The binder, a nanobody, covers a patch of a TusA-related sulfurtransferase from Rhodospirillales where a helix lies beside a β-strand and its neighboring loop. A structure prediction model supplies every structure and binding outcome described here; none is measured.

Target sequence: MNHDKPDQSQADYFLDITSDVCPMTYVRTRLLLEQMIPGQIAEIRLMGAEPLANVPIAVHDAGHEVLDLAPEPDSGADGPHRLTVRRGNSA

Starting binder: QVQLQESGGGLVQAGGSLRLSCAASEHISSIRILGWFRQAPGKEREFVAAIWVSIDTAYYADSVKGRFTISRDNAKRTQYLQMSSLKPEDTAVYYCAALVRRGFLSRPEDADYWGQGTQVTVSS

Backbone model:
């Protein structure tokens, strides 16, 4: 009886950009979204004031849907966050 | 029952400044995004500015970038919109808005809660 699986987002793709700096944070995110099929979900792990201020807005302005942005469990405001995005139709 | 309460509206000359406040009821749990919209007579309500509560990161409509600044005082459950370099075209009723569910706040239909509005009038 193995019922201890964690709840998890239903993301089709995962990208960790916590080790990247501008402009690679958005560049890597954009490249991922461009290879996705419209309607697919990406979960992006990011950290730091600059990516948090710029990546969600840039993704939204590019025509994708920002579904959520939240700190990871047990992380402080300065720790990693999860950005959830649905690939839009415009690309 | 008032969920969001705006204050600070008024009459100001072009080029002037004004600070709006919005206090959120303690009964609104788990606010993710706080924001401002505005509506001029005969126009649709339009996005102005918003801030992600968890990370204090703001985003703005193009028409107000560089002139308006949004901020928060978490201890008072209050957000502020500092408006500078005001133009007559900024004249509108300004509404505080909150999003408590997953999503992004950029259109009126995105908001879960609204304030009653505060009038800002910018004379030339």
């Amino acid at each position: 009886m193995n019922h201890d699986k964690p709840d998890q987002s239903q993301a089709d793709y995962f990208l960790d950009i916590t080790s990247d700096v501008c402009p690679m944070t958005y560049v890597r995110t954009r490249l991922l979204l461009e290879q996705m099929i419209p309607g697919q979900i990406a979960e992006i792990r990011l950290m730091g004031a600059e990516p948090l201020a710029n990546v969600p807005i840039a993704v939204h302005d590019a025509g994708h849907e920002v579904l959520d942005l939240a700190p990871e469990p047990d992380s402080g405001a300065d720790g990693p966050h999860r950005l959830t995005v649905r690939r839009g139709n415009s690309a | 029952q008032v969920q969001l309460q705006e204050s600070g509206g008024g009459l100001v000359q072009a080029g002037g400044s004004l600070r709006l406040s919005c206090a959120a009821s303690e009964h609104i749990s788990s606010i993710r995004i706080l924001g401002w919209f505005r509506q001029a007579p005969g126009k649709e309500r339009e996005f102005v500015a918003a801030i992600w509560v968890s990370i204090d990161t703001a985003y703005y409509a193009d028409s107000v970038k560089g002139r308006f600044t949004i901020s928060r005082d978490n201890a008072k459950r209050t957000q502020y919109l500092q408006m500078s370099s005001l133009k007559p075209e900024d004249t509108a009723v300004y509404y505080c808005a909150a999003l408590v569910r997953r999503g992004f706040l950029s259109r009126p239909e995105d908001a879960d809660y609204w304030g009653q509005g505060t009038q800002v009038t910018v004379s030339s």

Binder numbering is sequential rather than following an antibody scheme. Edited residues belong to the binder, and their contact partners to the target. Each variant is built on and compared with the incumbent, the best design so far.

## Variant 1

Arg102→Pro/Phe104→Val alters CDR3, where Arg102 rests against Asp68 and Phe104 against His60 and Val66. The pair is predicted to be damaging and is dropped. No reliable binding mode emerges. Proline may constrain the loop, or valine may be too short to cover the helix and strand.

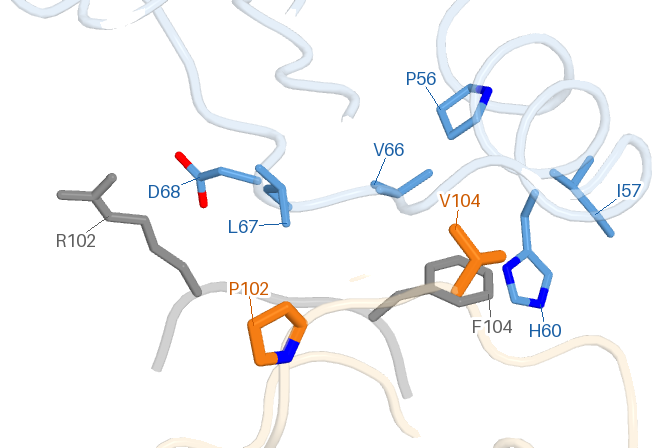
Arg102→Pro/Phe104→Val near target His60, Val66 and Asp68, with old side chains gray, new ones orange and target residues blue. The close-ups each come from a single predicted structure, whose polar contacts are dashed; the description keeps to bonds found in a majority of the models.

## Variant 2

In Ala58→Leu/Gly103→Glu, the CDR2 alanine grazes target Ile57, and the glycine forms a backbone-to-backbone hydrogen bond with Leu67. The change is predicted to be damaging, so the incumbent stays. The binder cannot be placed with confidence. Glutamate near the acidic Asp68 is a possible cause, as is the added bulk at 58.

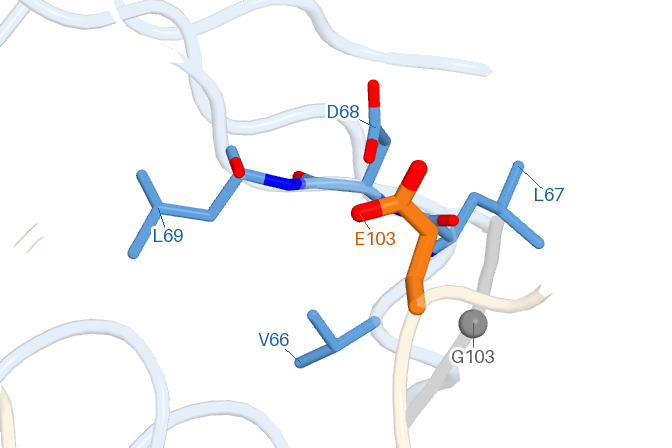
Gly103→Glu, laid onto the earlier pose, beside target Val66 to Leu69.

## Variant 3

Asp56→Gly removes a CDR2 side chain with no persistent partner. Predicted to be advantageous, the edit is carried forward. Glycine also lacks a lasting contact, so any explanation is indirect: perhaps an easier turn, or less negative charge near an acidic target.

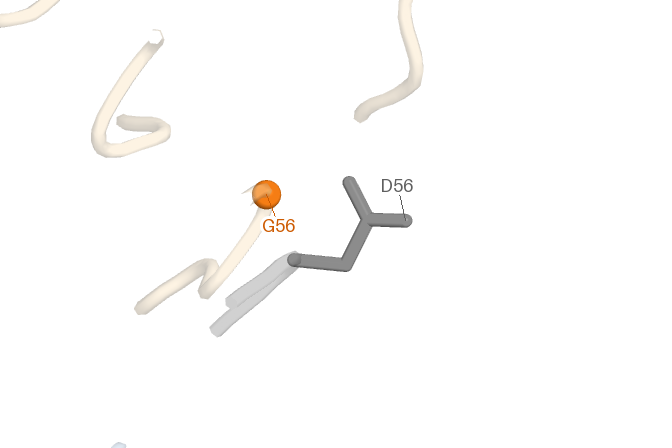
Asp56→Gly, with no target residue close enough to be drawn.

## Variant 4

Ser106→Leu/Arg107→Glu replaces a CDR3 serine that hydrogen-bonds to His60 and an arginine that brushes it. The pair is predicted to be strongly advantageous and joins the incumbent. Both new side chains lie against His60, while binder Trp52 gains contact with Asp68 and binder Tyr59 with Ala53. Covering the histidine may be worth more than an exposed hydrogen bond, though neither edit is tested alone.

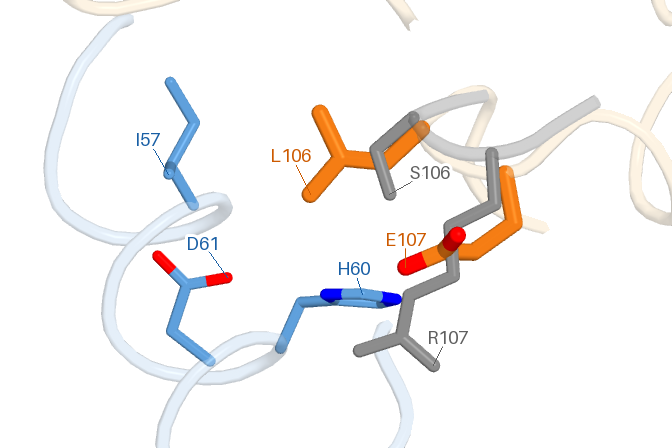
Ser106→Leu/Arg107→Glu beside target Ile57, His60 and Asp61.

## Variant 5

Ile55→Gly/Thr57→Ile changes CDR2, where Ile55 meets Leu69, Pro71 and His81, and Thr57 meets Leu52 and Ala53. This is predicted to be advantageous, and both edits are kept. Gly55 only skims the target, while the new Ile57 contacts Leu52, Leu69 and His81. Binder Tyr59 loses Ala53, and Glu107 eases off His60. Isoleucine plausibly fills this largely nonpolar patch better from position 57, with glycine making room.

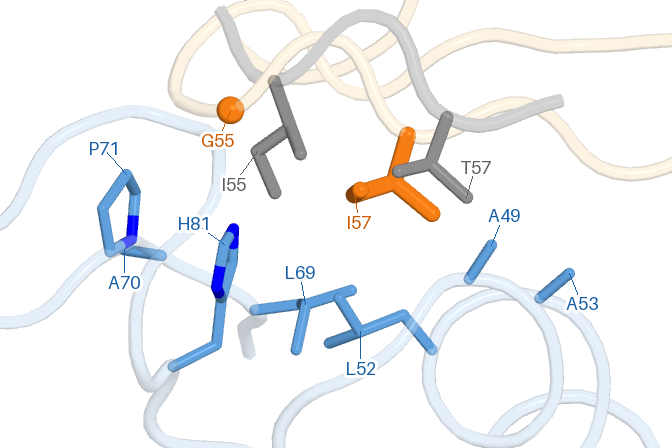
Ile55→Gly/Thr57→Ile among target Leu52, Ala53, Leu69, Pro71 and His81.

## Variant 6

Gly103→Asn/Phe104→Met edits the glycine bonded to Leu67 and the phenylalanine, which now covers Pro56, Ile57, His60 and Val66 and hydrogen-bonds to the Val66 backbone. The pair is predicted to be tolerated, with no clear gain, and is not adopted. Asn103 loses the Leu67 bond, but Met104 preserves all the ring's contacts except His60. A long nonpolar chain can apparently stand in for much of the ring.

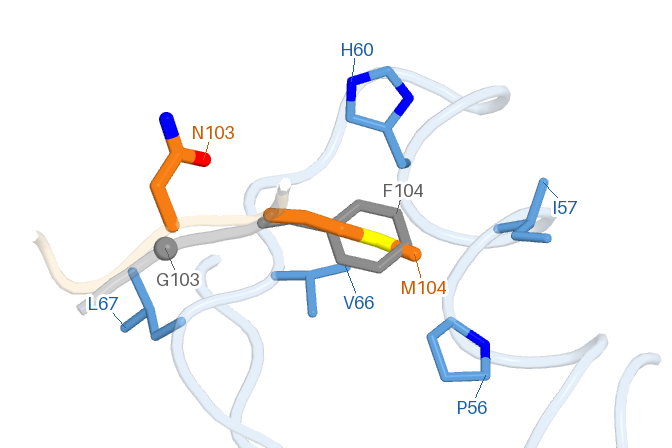
Gly103→Asn/Phe104→Met against target Pro56, Ile57, His60, Val66 and Leu67.

## Variant 7

Tyr59→Ile/Arg102→Leu replaces a CDR2 tyrosine resting on target Ile57 and an arginine lightly touching Leu67, Asp68 and Thr84. The combination is predicted to be severely damaging and is discarded. No dependable complex is modelled. Losing either the ring against the helix or the positive charge near Asp68 could be responsible.

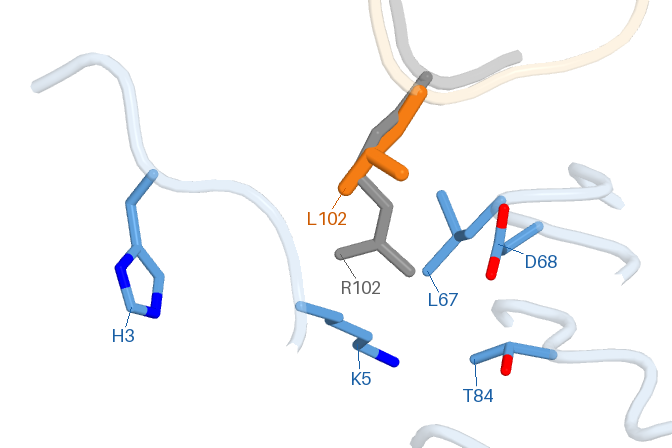
Arg102→Leu near target Leu67, Asp68 and Thr84.

## Variant 8

Gly103→Pro/Phe104→Val alters the residues that hydrogen-bond to the backbone of Leu67 and Val66, the phenylalanine also covering the helix. These edits are predicted to be very damaging, leaving the incumbent in place. The binder's position becomes uncertain. Proline has no amide hydrogen and valine little reach, so both strand pairing and packing may suffer.

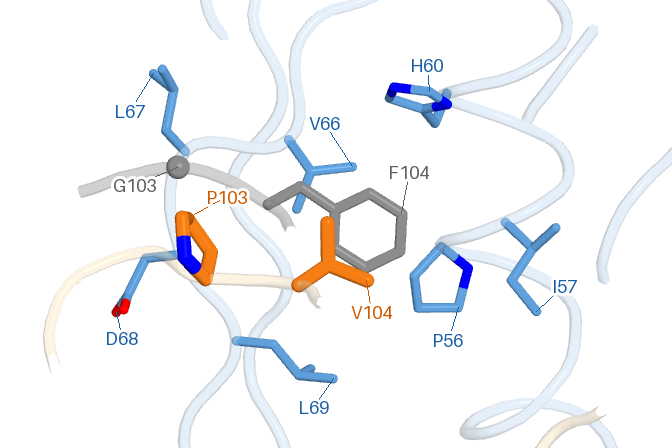
Gly103→Pro/Phe104→Val beside target Pro56, Ile57, His60, Val66 and Leu67.

## Variant 9

Gly55→Ile restores the original side chain where glycine skims Pro71, Ala77 and His81. The reversal is predicted to be highly damaging and is not kept. Ile55 meets Ala77 and His81, and small contacts appear elsewhere, but binder Trp52 loses Val66 and Asp68, and binder Ile57 loses Leu69. With isoleucine at 57, a side chain at 55 seems to lever CDR2 off the strand.

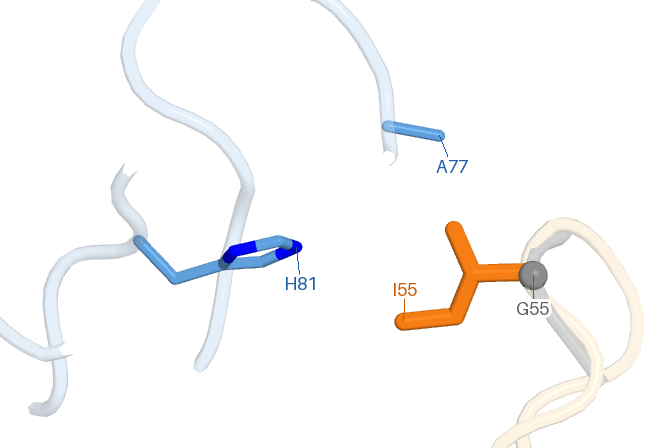
Gly55→Ile near target Ala77 and His81, with the old binder laid onto the new pose.

## Variant 10

Ile57→Val/Phe104→Arg changes the isoleucine against Leu52, Leu69 and His81 and the ring against Pro56, Ile57, His60 and Val66. Together they are predicted to be severely damaging, and both are dropped. The model finds no convincing arrangement. Arginine would put charge into a mostly nonpolar site, and valine may underfill the other patch.

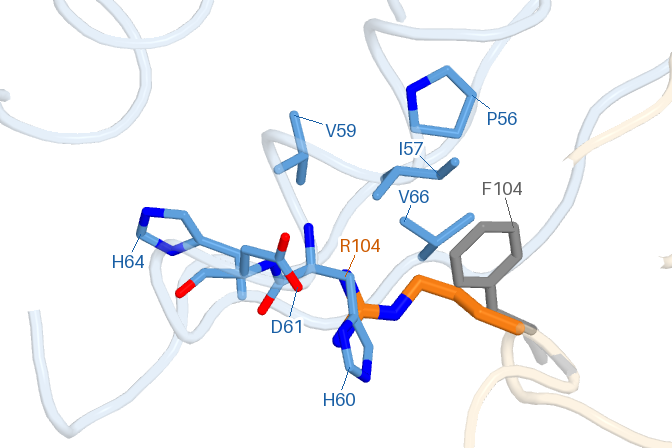
Phe104→Arg, laid onto the earlier pose, among target Pro56, Ile57, His60 and Val66.

## Variant 11

Ile33→Met/Glu107→Arg pairs a CDR1 residue lacking a stable partner with a glutamate that brushes His60. The result is predicted to be advantageous and becomes the incumbent. Neither position gains contacts, yet binder Tyr59 now hydrogen-bonds to the Leu52 backbone and lies against Ala53 and Pro56. The effect is probably indirect. The return of arginine also suggests that Leu106 supplied the gain in variant 4.

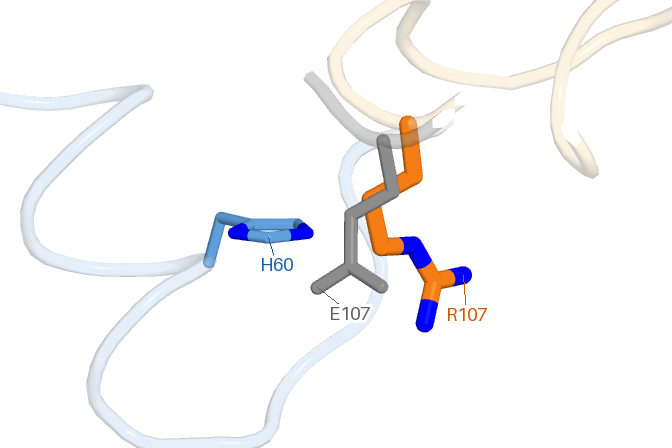
Glu107→Arg beside target His60.

## Variant 12

Trp52→Asn/Gly55→Trp removes the CDR2 tryptophan covering Val66, Asp68 and Leu69 and puts one where glycine skims Pro71, Ala77 and His81. The exchange is predicted to be strongly damaging and is rejected. Trp55 spreads from Leu69 to His81, but Asn52 holds no partner. The binder reorients, its Ile57 leaves Leu69, and its Asp62 approaches the like-charged target Asp61. The new contacts apparently cannot replace those on the strand.

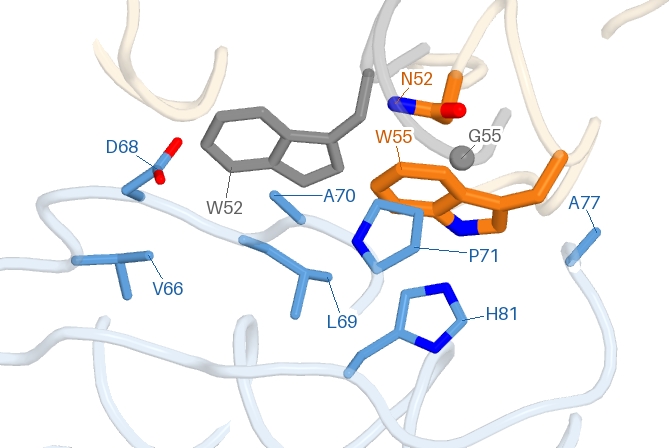
Trp52→Asn/Gly55→Trp along target Val66, Asp68, Leu69, Pro71, Ala77 and His81.

## Variant 13

Gly55→Asn adds a small polar side chain at the glycine near Pro71, Ala77 and His81. It is predicted to be very damaging, so glycine stays. Asn55 only grazes His81, and binder Ile57 again loses Leu69. Since polar and nonpolar replacements share this effect, the loop probably needs glycine's small size or backbone freedom.

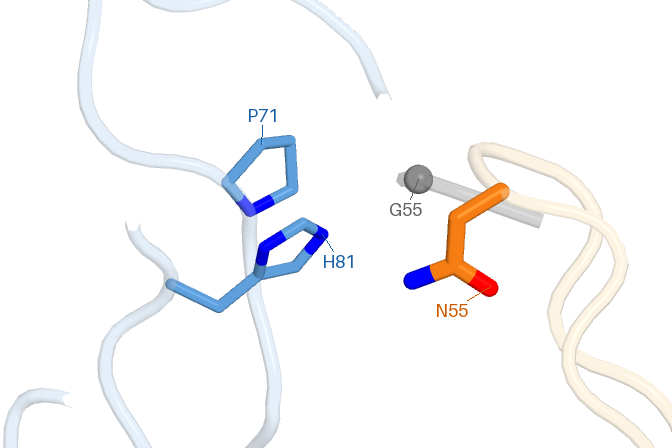
Gly55→Asn near target Pro71 and His81.

## Variant 14

Phe104→Leu replaces the ring spanning Pro56, Ile57, His60 and Val66. This edit is predicted to be severely damaging and is not retained. Leucine keeps His60 and Val66 but misses Pro56 and Ile57, both of which methionine reached in variant 6. Reach toward the helix thus appears to matter alongside hydrophobicity.

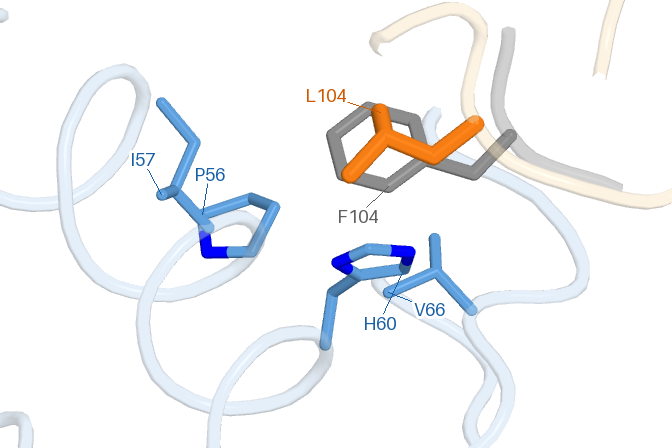
Phe104→Leu against target Pro56, Ile57, His60 and Val66.

## Variant 15

Ser54→Gly/Leu106→Phe edits a CDR2 serine brushing Leu69, Ala70 and Pro71 and the leucine against target Ile57 and His60. The pair is predicted to be highly damaging and is set aside. Gly54 disengages, and Phe106 extends to Pro56 and Val66, which Phe104 already covers. The binder moves: its Arg102 gains a salt bridge to Asp68, but its Ile57 loses Leu69 and its Asp62 nears target Asp61. Crowding between the rings is plausible, though the serine may also matter.

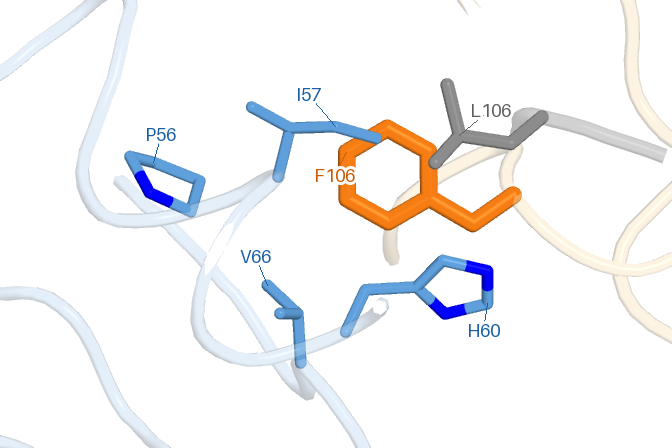
Leu106→Phe beside target Pro56, Ile57, His60 and Val66.

## Variant 16

Leu106→Lys/Arg107→Asp changes the leucine on target Ile57 and His60 and the arginine at the edge of His60. Predicted to be damaging, the variant is not carried forward. Lys106 keeps both contacts and adds a salt bridge to Asp61, Asp107 grazes His60, and binder Phe104 loses Pro56. An exposed ion pair may not repay the disturbed packing.

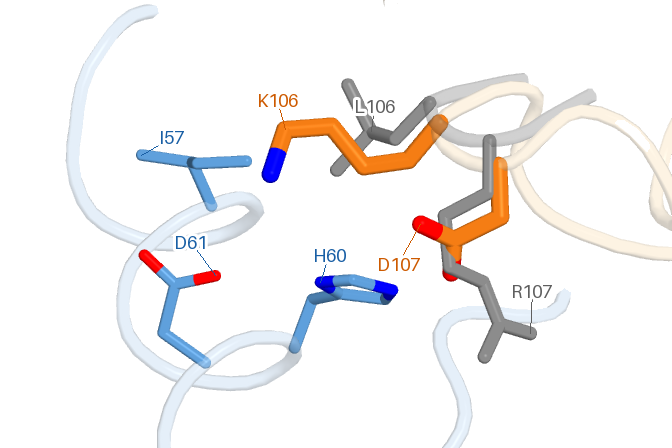
Leu106→Lys/Arg107→Asp near target Ile57, His60 and Asp61.

## Variant 17

Arg102→Lys/Gly103→Asn alters the arginine resting against Leu67 and the glycine bonded to its backbone. The pair is predicted to be strongly damaging, and the incumbent stands. Both interactions persist, so the contacts do not explain the result. Asn103 was tolerated in variant 6, which casts some suspicion on lysine, but the surrounding sequence differed.

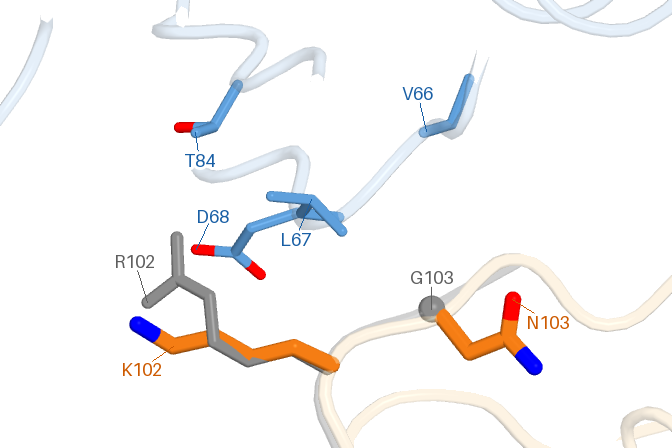
Arg102→Lys/Gly103→Asn beside target Val66, Leu67, Asp68 and Thr84.

## The resulting design

The best design is variant 11, which carries Ile33→Met/Ile55→Gly/Asp56→Gly/Thr57→Ile/Ser106→Leu. Its interface is modelled with confidence and is predicted to be far better than that of the start.

Final binder: QVQLQESGGGLVQAGGSLRLSCAASEHISSIRMLGWFRQAPGKEREFVAAIWVSGGIAYYADSVKGRFTISRDNAKRTQYLQMSSLKPEDTAVYYCAALVRRGFLLRPEDADYWGQGTQVTVSS

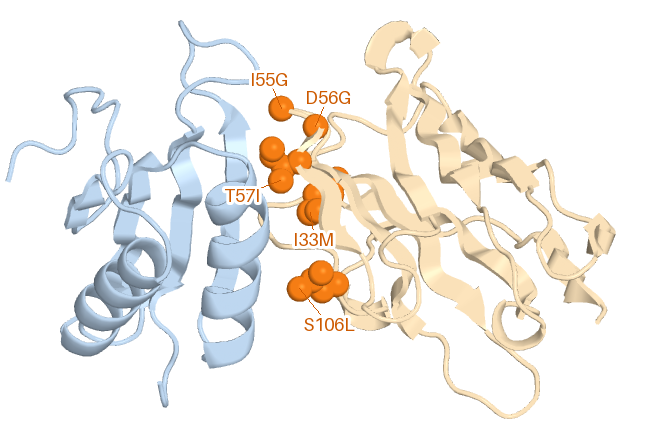
The final complex, with the target pale blue, the binder pale orange and side chains that differ from the start as orange spheres.

The predictions favor nonpolar coverage of both the target's helix and its strand. In CDR3, position 104 needs a long hydrophobic side chain, preferably phenylalanine, that reaches Pro56 and Ile57 as well as Val66. Leucine at 106 covers target Ile57 and His60, while Gly103 pairs with the Leu67 backbone and Arg102 lies alongside it. In CDR2, Trp52 covers the strand, isoleucine at 57 bridges Leu52 and Leu69 with glycines at 55 and 56, and Tyr59 lies against the helix. Arg32 in CDR1 supplies a salt bridge to Asp68.

The predictions disfavor a side chain at 55 once 57 is isoleucine, and a shorter one at 104. Less certainly, since these edits came in pairs, they argue against replacing Trp52 or Arg102, proline at 102 or 103, and extra bulk or charge at 106. They do not reward new contacts won at the expense of Leu69 or Pro56.